# Designing a minibinder for a bacterial MmcQ-like protein

The target is a bacterial MmcQ-like protein: MDFQQLRRYCLAKPGAIEDFPFGDDTHVIKVGGKMFALLTEKEQIPHISLKGEPEFSELLRAQYDAVKPGYHLNKRHWNTAEMDGSLPEEEVKGWIDLSYQLVVKGLKKAVRDELLM

The starting minibinder has this sequence: QDRKLFKKVAKKAVEFWEKEKGKLLKFLYDENGEVIDEDEFLYLLNKLKDKVEDPELLEEIKEVIKILEQ

Co-folded model of the target and the binder:
């Protein structure tokens, strides 16, 4: 997946919005005011940071060399994936889905209910 | 205790960032001063730790980073 394909996949999630709190090159994707994906691009190589359950995040880092502890983020929950061509595209989409679901699960009920409308 | 520290550091960090960038940071904290997203807060603090020169603020930033990394 290239940068725009990743970006579009994230933004297709219900209630997803794009924000640039740290500058134009850092795309923060939020749901209910909380970040579930952070996208950057360095030398045309996309990097995506995603939240996961600690055991799952650890498993991915052990399985894939291109998956590292989350850059500038909590290293137990967050991974940063370098999209260098080595990662299975359908698995990356699944990781985005799981990050979104985890963040939505942590939202207040009122916020979550608005997403379902 | 941690909540007081987070509120203080969040306010100082946002003020520092806005001054340095000349750009308004969307609210990191709510109307009560409570941090809205600790993950975004941690990201901000990690970006600031190499830029802040005030020793007292830098120490507070490092303390909050340590807490949020647990």
């Amino acid at each position: 997946m290239d940068f725009q394909q990743l970006r579009r996949y994230c933004l297709a999630k219900p209630g997803a919005i794009e924000d640039f709190p740290f500058g134009d090159d850092t795309h923060v994707i939020k749901v209910g005011g909380k970040m579930f994906a952070l996208l950057t691009e360095k030398e045309q190589i996309p990097h995506i940071s995603l939240k996961g359950e600690p055991e799952f995040s650890e498993l991915l880092r052990a399985q894939y060399d291109a998956v590292k502890p989350g850059y500038h983020l909590n290293k137990r929950h967050w991974n940063t994936a370098e999209m260098d061509g080595s990662l299975p595209e359908e698995e990356v989409k699944g990781w985005i889905d799981l990050s979104y679901q985890l963040v939505v699960k942590g939202l207040k009920k009122a916020v979550r209910d608005e997403l379902l409308m | 205790q941690d909540r007081k520290l987070f509120k203080k550091v969040a306010k100082k960090a946002v003020e520092f960032w806005e001054k340095e960038k000349g750009k308004l940071l969307k609210f990191l904290y709510d109307e009560n001063g409570e941090v809205i997203d600790e993950d975004e807060f941690l990201y901000l603090l990690n970006k600031l730790k190499d830029k802040v020169e005030d020793p007292e603020l830098l120490e507070e930033i490092k303390e909050v980073i340590k807490i949020l990394e647990q």

Every structure and binding effect described here is a model's prediction, not an experimental finding.

## Contacts with the target's Trp78, Pro21 and Phe22

What does D39S/L68E do to the starting design, our reference until a mutant beats it? In the binder's helix 2, Asp39 forms a salt bridge with target Lys51 and hydrogen-bonds to target Trp78, while Leu68 in helix 3 bonds to target Asn74 through its backbone. The mutant is predicted to bind more weakly. The hydrogen bonds survive, but Ser39 cannot make the salt bridge. That is the likely cost, though L68E may share the blame.

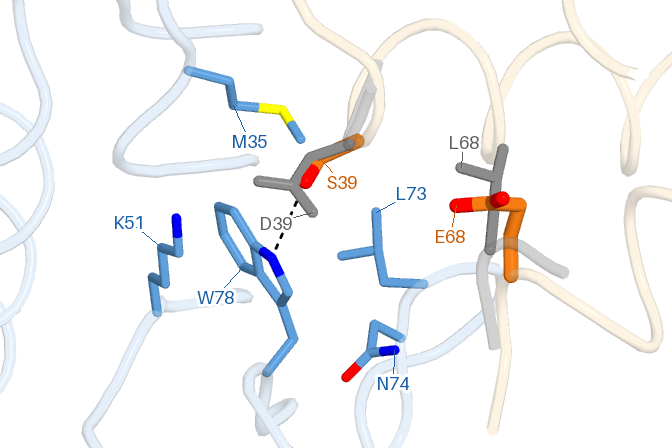
D39S/L68E, with old side chains in gray, new ones in orange, and target residues including Lys51, Asn74 and Trp78 in blue. Dashes in these pictures mark polar contacts in a single prediction; the text counts only contacts that most of the models share.

How about L25A/Y43F? The binder's loop residue Leu25 touches target Pro21, and Tyr43 in helix 2 nestles among target Phe22, Leu38, His72 and Leu73. The pair is predicted to be harmless, but with no gain it is not kept. Ala25 lets go of Pro21, while Phe43 retains the tyrosine's partners. The ring at 43 seems to matter more than its hydroxyl.

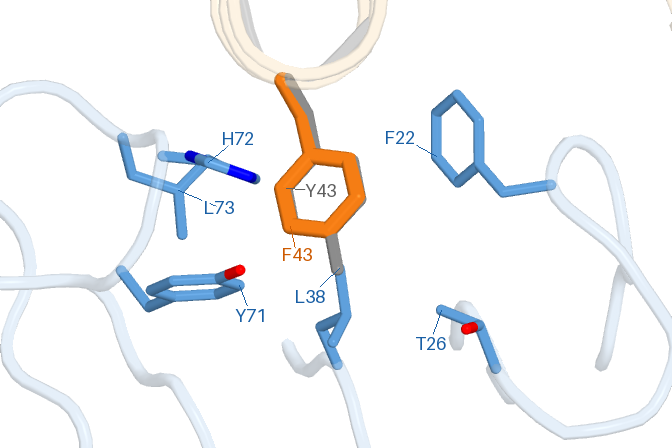
Y43F among target Phe22, Leu38, His72 and Leu73.

What happens with W17F/L24P? Trp17 in the binder's helix 1 rests on target Phe22 and hydrogen-bonds to the backbone of target Pro21; binder Leu24, in a loop, has no lasting contact. Predicted affinity is about the same, and the reference stands. Phe17 gives up the hydrogen bond but lies against Pro21 and Phe22, while Pro24 stays off the target. Aromatic packing may be enough here.

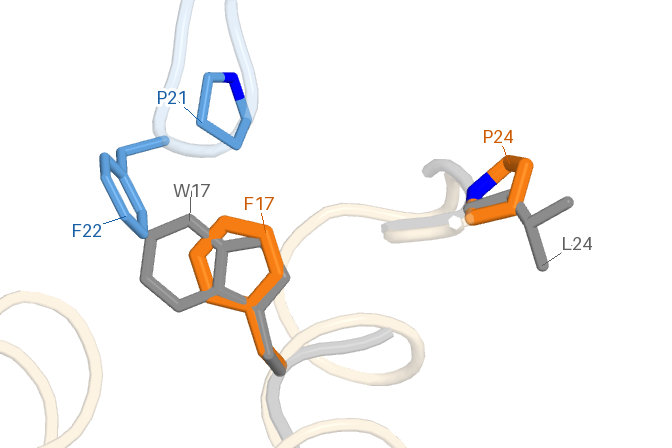
W17F/L24P with target Pro21 and Phe22.

And W17L/K23R? This replaces the same tryptophan along with binder Lys23, a loop residue that grazes target Phe20 and Asp24. Predicted affinity falls. Neither new residue keeps a consistent hold on the target. Since phenylalanine is tolerated at 17, leucine probably lacks the reach and flat surface needed to meet target Phe22, although its effect is not isolated.

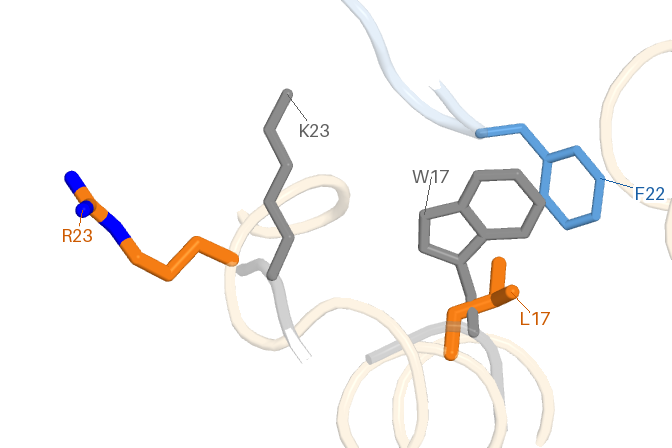
W17L/K23R with target Phe22, the old binder laid onto the new pose.

## Along the face of helix 2

What comes of V35P/E40L? Binder Val35 has no regular target partner, whereas Glu40 pairs with target Lys30, touches target Phe22 and sits near the like charge of target Asp19. The predicted effect is negative. Leu40 finds nonpolar company in target Phe22, Val28 and Met35, but the salt bridge is gone, and the packing apparently does not repay it. Pro35 makes no contact, yet could also strain its loop.

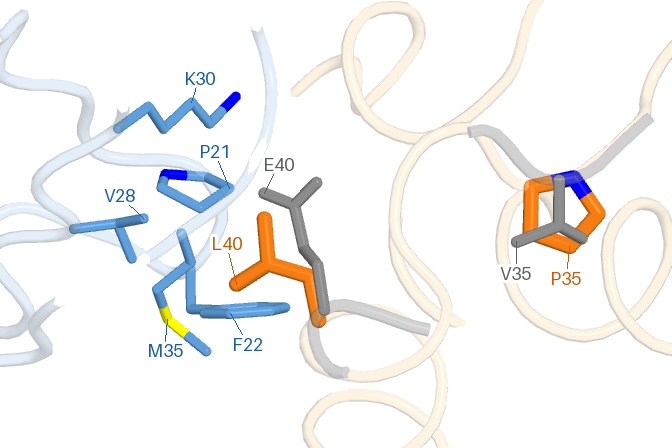
V35P/E40L with target Phe22, Val28, Lys30 and Met35.

How does L42M/L44Q fare? Binder Leu42 lies against target Leu73 and Asn74, and binder Leu44 against target Phe22. This mutant comes out behind in the prediction. Both replacements keep those partners, but binder Glu40 slips off Phe22, and binder Gln70 loses its backbone bond to Asn74. Polar glutamine may be a poorer neighbor for an aromatic ring than leucine is.

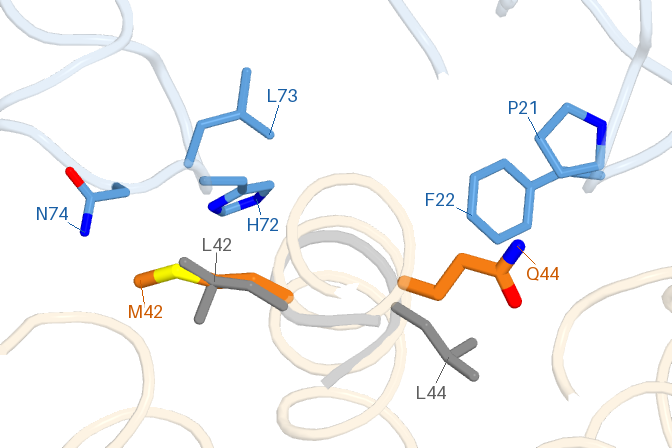
L42M/L44Q with target Phe22, Leu73 and Asn74.

What if a charge is reversed, in E40K/L42M? The substitutions replace the binder's glutamate facing target Lys30 and its leucine beside target Leu73 and Asn74. The combination is predicted to be harmful. Lys40 reaches target Met35 and the backbone of target Gly33, but sits close to Lys30. Met42 keeps only Leu73, and binder Asp37 loses its hold on target Lys34 and Met35. Repulsion in place of a salt bridge is a plausible cause.

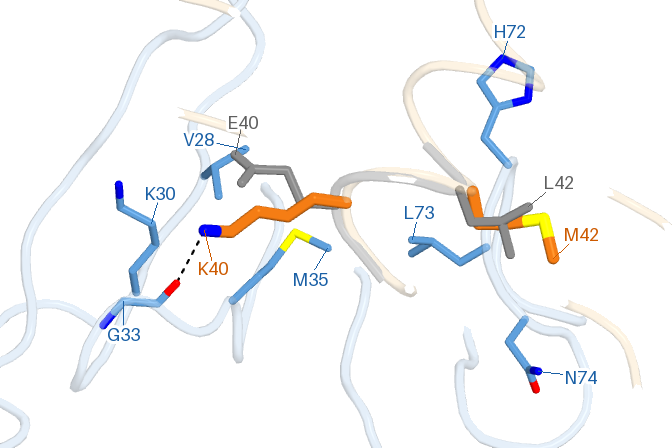
E40K/L42M with target Lys30, Gly33, Met35 and Leu73.

Where does D39L/Y43T lead? Binder Asp39 engages target Lys51 and Trp78, and binder Tyr43 spans the patch from target Phe22 to Leu73. The mutant is predicted to bind far more weakly. It cannot be placed reliably on the target, so its contacts are unknown. Removing a charged anchor and a large ring together probably leaves helix 2 too little to hold on with.

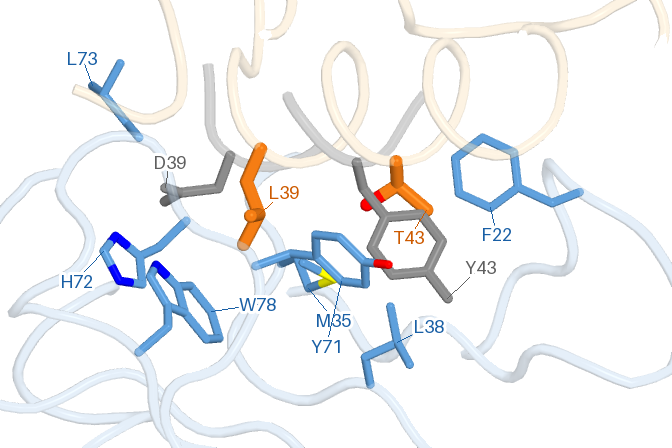
D39L/Y43T with target Phe22, Leu38, Leu73 and Trp78.

What do added rings do in K26Y/L42F? Binder Lys26 has no stable contact, while Leu42 meets target Leu73 and Asn74. Predicted affinity drops. Tyr26 stays unengaged and Phe42 adds target His72, but hydrogen bonds disappear between binder Asn46 and His72 and between binder Gln70 and Asn74. The bulkier side chain may gain its contact by displacing its neighbors.

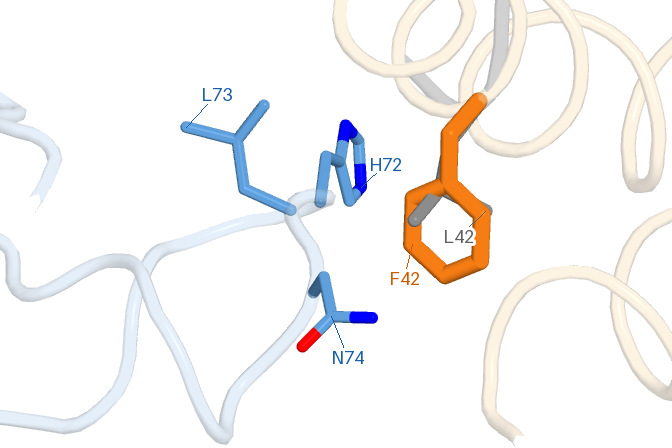
L42F with target His72, Leu73 and Asn74.

## Charged side chains in the loop and helix 2

What is the effect of K23R/K47M? Binder Lys23 only brushes target Phe20 and Asp24, and Lys47 in helix 2 leans on target Phe22. The mutant is predicted to bind more tightly and becomes the reference, carrying both substitutions forward. Arg23 forms a salt bridge with Asp24, hydrogen-bonds to the Phe20 backbone and touches target Gly23. Met47 stays on Phe22.

Arginine's broad charged group suits both carboxylates and backbone carbonyls, and methionine offers the ring an uncharged neighbor. Either could explain the gain. Arg23 finds no such partners alongside W17L, so its value probably depends on its surroundings.

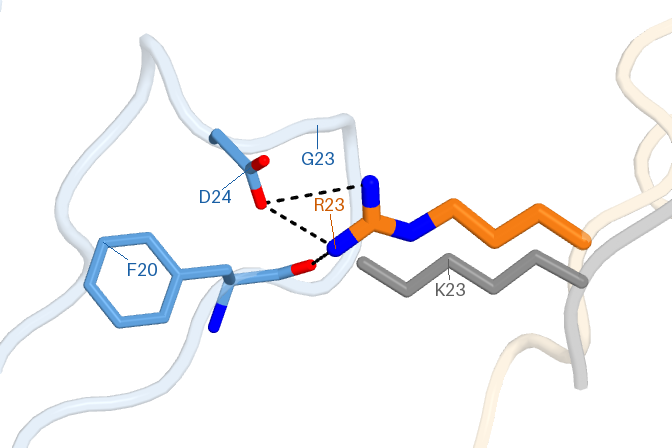
K23R with target Phe20, Gly23 and Asp24.

How does D39E/L42K compare with this new reference? Binder Asp39 pairs with target Lys51 beside Trp78, and binder Leu42 covers target Leu73 and Asn74. Predicted affinity falls sharply. Glu39 keeps Trp78 and bonds to the Asn74 backbone but misses Lys51, while Lys42 retains the leucine's partners. The longer acid may misplace its charge, and lysine may be costly against nonpolar Leu73.

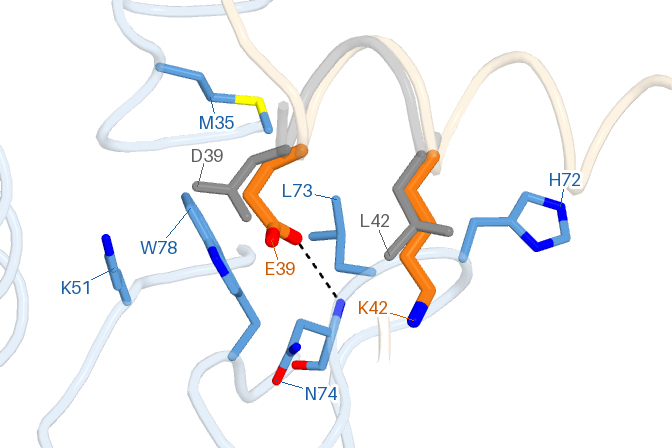
D39E/L42K with target Lys51, Leu73, Asn74 and Trp78.

What if the acids trade lengths, in D37E/E40D? The binder's loop residue Asp37 touches target Lys34 and hydrogen-bonds to the backbone of target Met35. Binder Glu40 pairs with target Lys30 and here lies across target Pro21 and Phe22. The predicted effect is strongly negative. Glu37 loses the backbone bond, and Asp40 keeps its salt bridge but not its packing. With charge unchanged, geometry is the likely explanation.

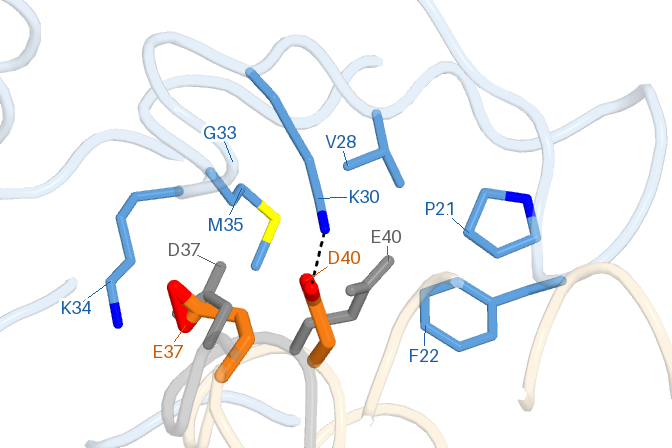
D37E/E40D with target Phe22, Lys30, Lys34 and Met35.

What about D37N/L44A? This neutralizes the binder's aspartate at target Lys34 and Met35 and shortens its leucine on target Phe22. The mutant comes out far behind in the prediction. Asn37 switches to the backbone of target Gly33, Ala44 still touches Phe22, and binder Arg23 loses its salt bridge to target Asp24. A shifted loop contact and thinner cover for the ring could both contribute.

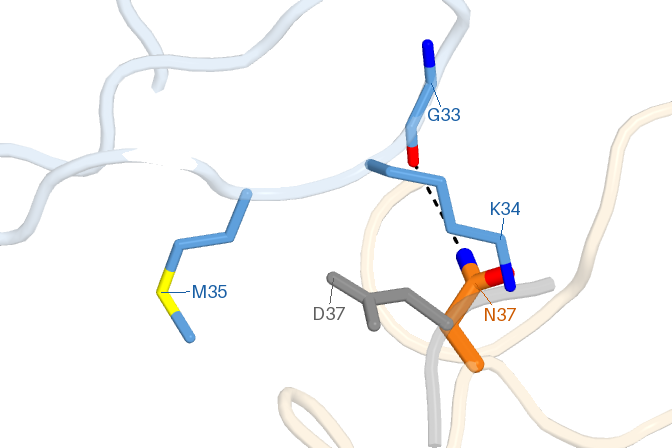
D37N with target Gly33, Lys34 and Met35.

## The Phe22 patch and the flanking loops

How does the design respond to L44E/Q70N? Binder Leu44 sits on target Phe22, and the backbone of the terminal Gln70 bonds to target Arg76 in this reference. Binding is predicted to be much weaker. Both new residues only skim the target, binder Trp17 comes off Phe22, and binder Arg23 loses its bond to target Phe20. A carboxylate at 44 probably unsettles the nonpolar cluster, though the terminal change may add to the loss.

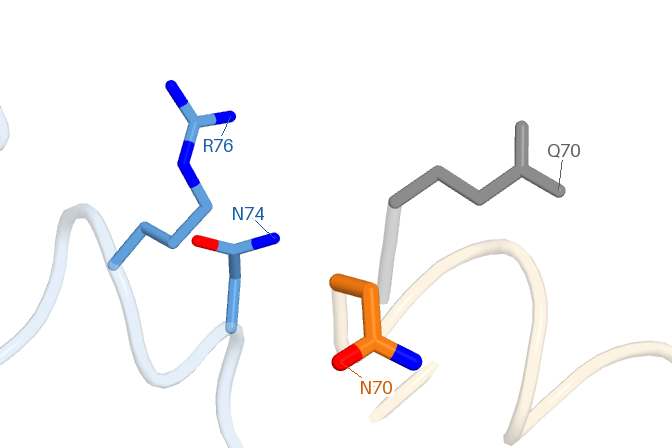
Q70N with target Asn74 and Arg76.

What does I36V/Y43W bring? The backbone of binder Ile36 bonds to target Lys34, and binder Tyr43 contacts target Phe22, Leu38, His72 and Leu73. The pair is predicted to be harmful. Trp43 keeps those partners and adds target Tyr71, but Val36 loses the backbone bond and binder Arg23 releases target Phe20 and Gly23. The larger ring may nudge the binder out of position, or valine may loosen the loop.

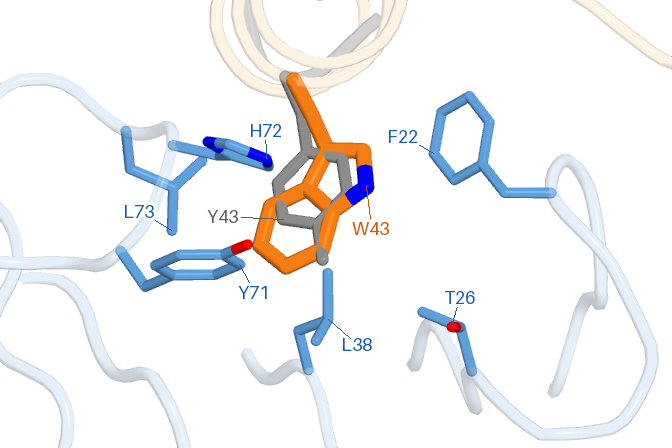
Y43W among target Phe22, Leu38, Tyr71, His72 and Leu73.

And F27I/Y43N? Binder Phe27 lies just within reach of target Asp19 and Lys30, and Tyr43 fills the same patch as before. Predicted affinity falls steeply. Ile27 has no lasting contact, and Asn43 keeps target Phe22 and Leu73 but loses Leu38 and His72. As with threonine, a small polar side chain seems a poor stand-in for the ring, although neither is tested alone.

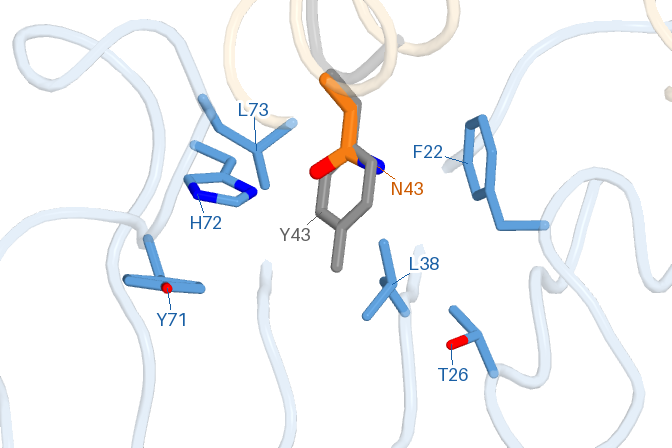
Y43N with target Phe22, Leu38, His72 and Leu73.

What follows from W17N/D37L? Binder Trp17 rests on target Phe22, and binder Asp37 holds target Lys34 and Met35. The mutant is predicted to bind far more weakly. Asn17 bonds to the backbone of target Pro21 but leaves Phe22, Leu37 merely grazes target Gly33, and binder Arg23 changes partners. Leucine's side chain cannot accept a hydrogen bond and asparagine offers little nonpolar surface, so both substitutions may hurt.

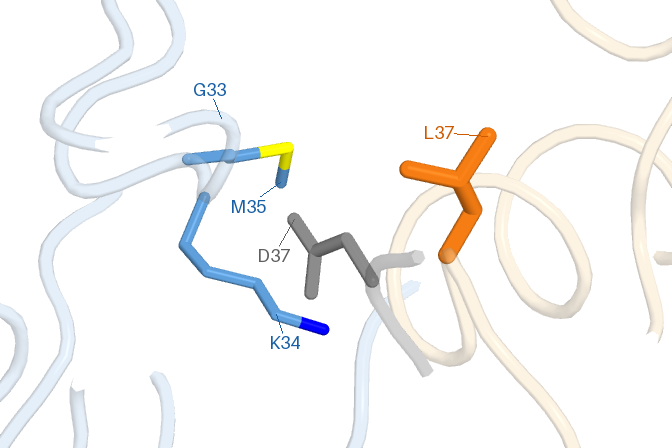
D37L with target Gly33, Lys34 and Met35.

What happens with L24P/L28I? Both leucines lie in a binder loop, and neither has a consistent target contact. Predicted affinity rises, and this mutant becomes the reference. Pro24 and Ile28 also stay off the target, and binder Arg23 even loses target Gly23 and its salt bridge to Asp24, so the contacts do not explain the gain. A change in loop shape or stiffness is possible, but L24P brings no net benefit alongside W17F and cannot be credited alone.

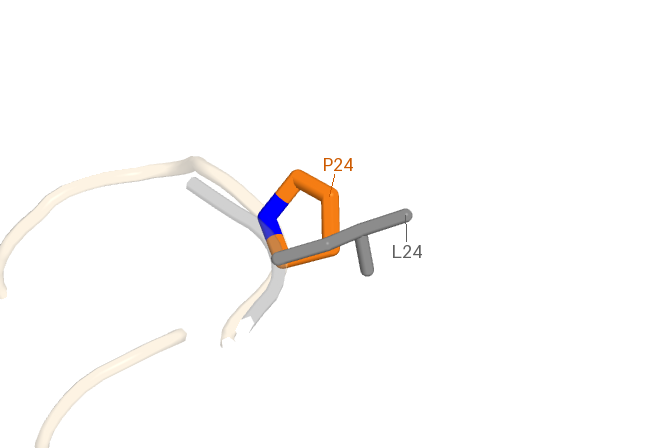
L24P, with no target residue close enough to be drawn.

## What this target wants from a binder

The best design overall carries K23R/L24P/L28I/K47M. Its interface is modelled with confidence, and it is predicted to bind more tightly than the starting design.

Its sequence is: QDRKLFKKVAKKAVEFWEKEKGRPLKFIYDENGEVIDEDEFLYLLNMLKDKVEDPELLEEIKEVIKILEQ

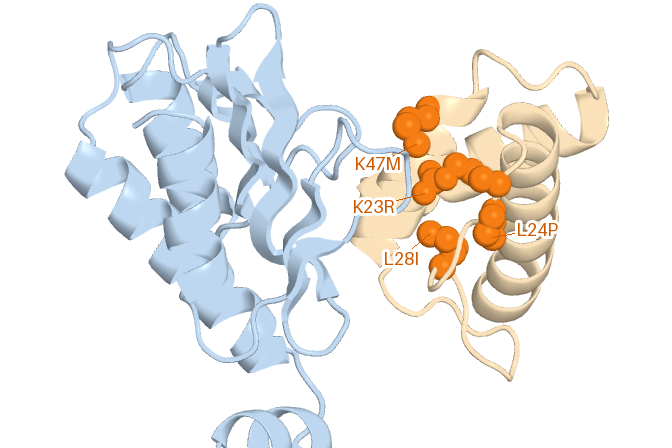
The final complex, with the target in pale blue, the binder in pale orange, and side chains that differ from the start as orange spheres.

The predictions favor a nonpolar collar around target Phe22, built from binder Trp17, Tyr43, Leu44 and Met47. Positions 17 and 43 appear to need aromatic rings, with phenylalanine tolerated at either, and leucine remains the preferred residue at 44. Nearby, binder Leu42 covers target Leu73 and Asn74, and binder Asn46 bonds to the backbone of target His72.

They also favor binder acids of particular lengths: Asp37 for the backbone of target Met35, Asp39 for target Lys51 and Trp78, and Glu40 for target Lys30. Every mutant that alters one of these is predicted to bind more weakly, even when the charge is preserved.

Because the substitutions come in pairs, lessons about single positions remain inferences. Still, the predictions argue against resizing or removing those acids, putting small polar residues at 17 or 43, making 44 small or polar, and adding bulk at 42 or 43. The predicted gains come from leaving that core intact while adjusting position 47 and the loop spanning 23 to 28.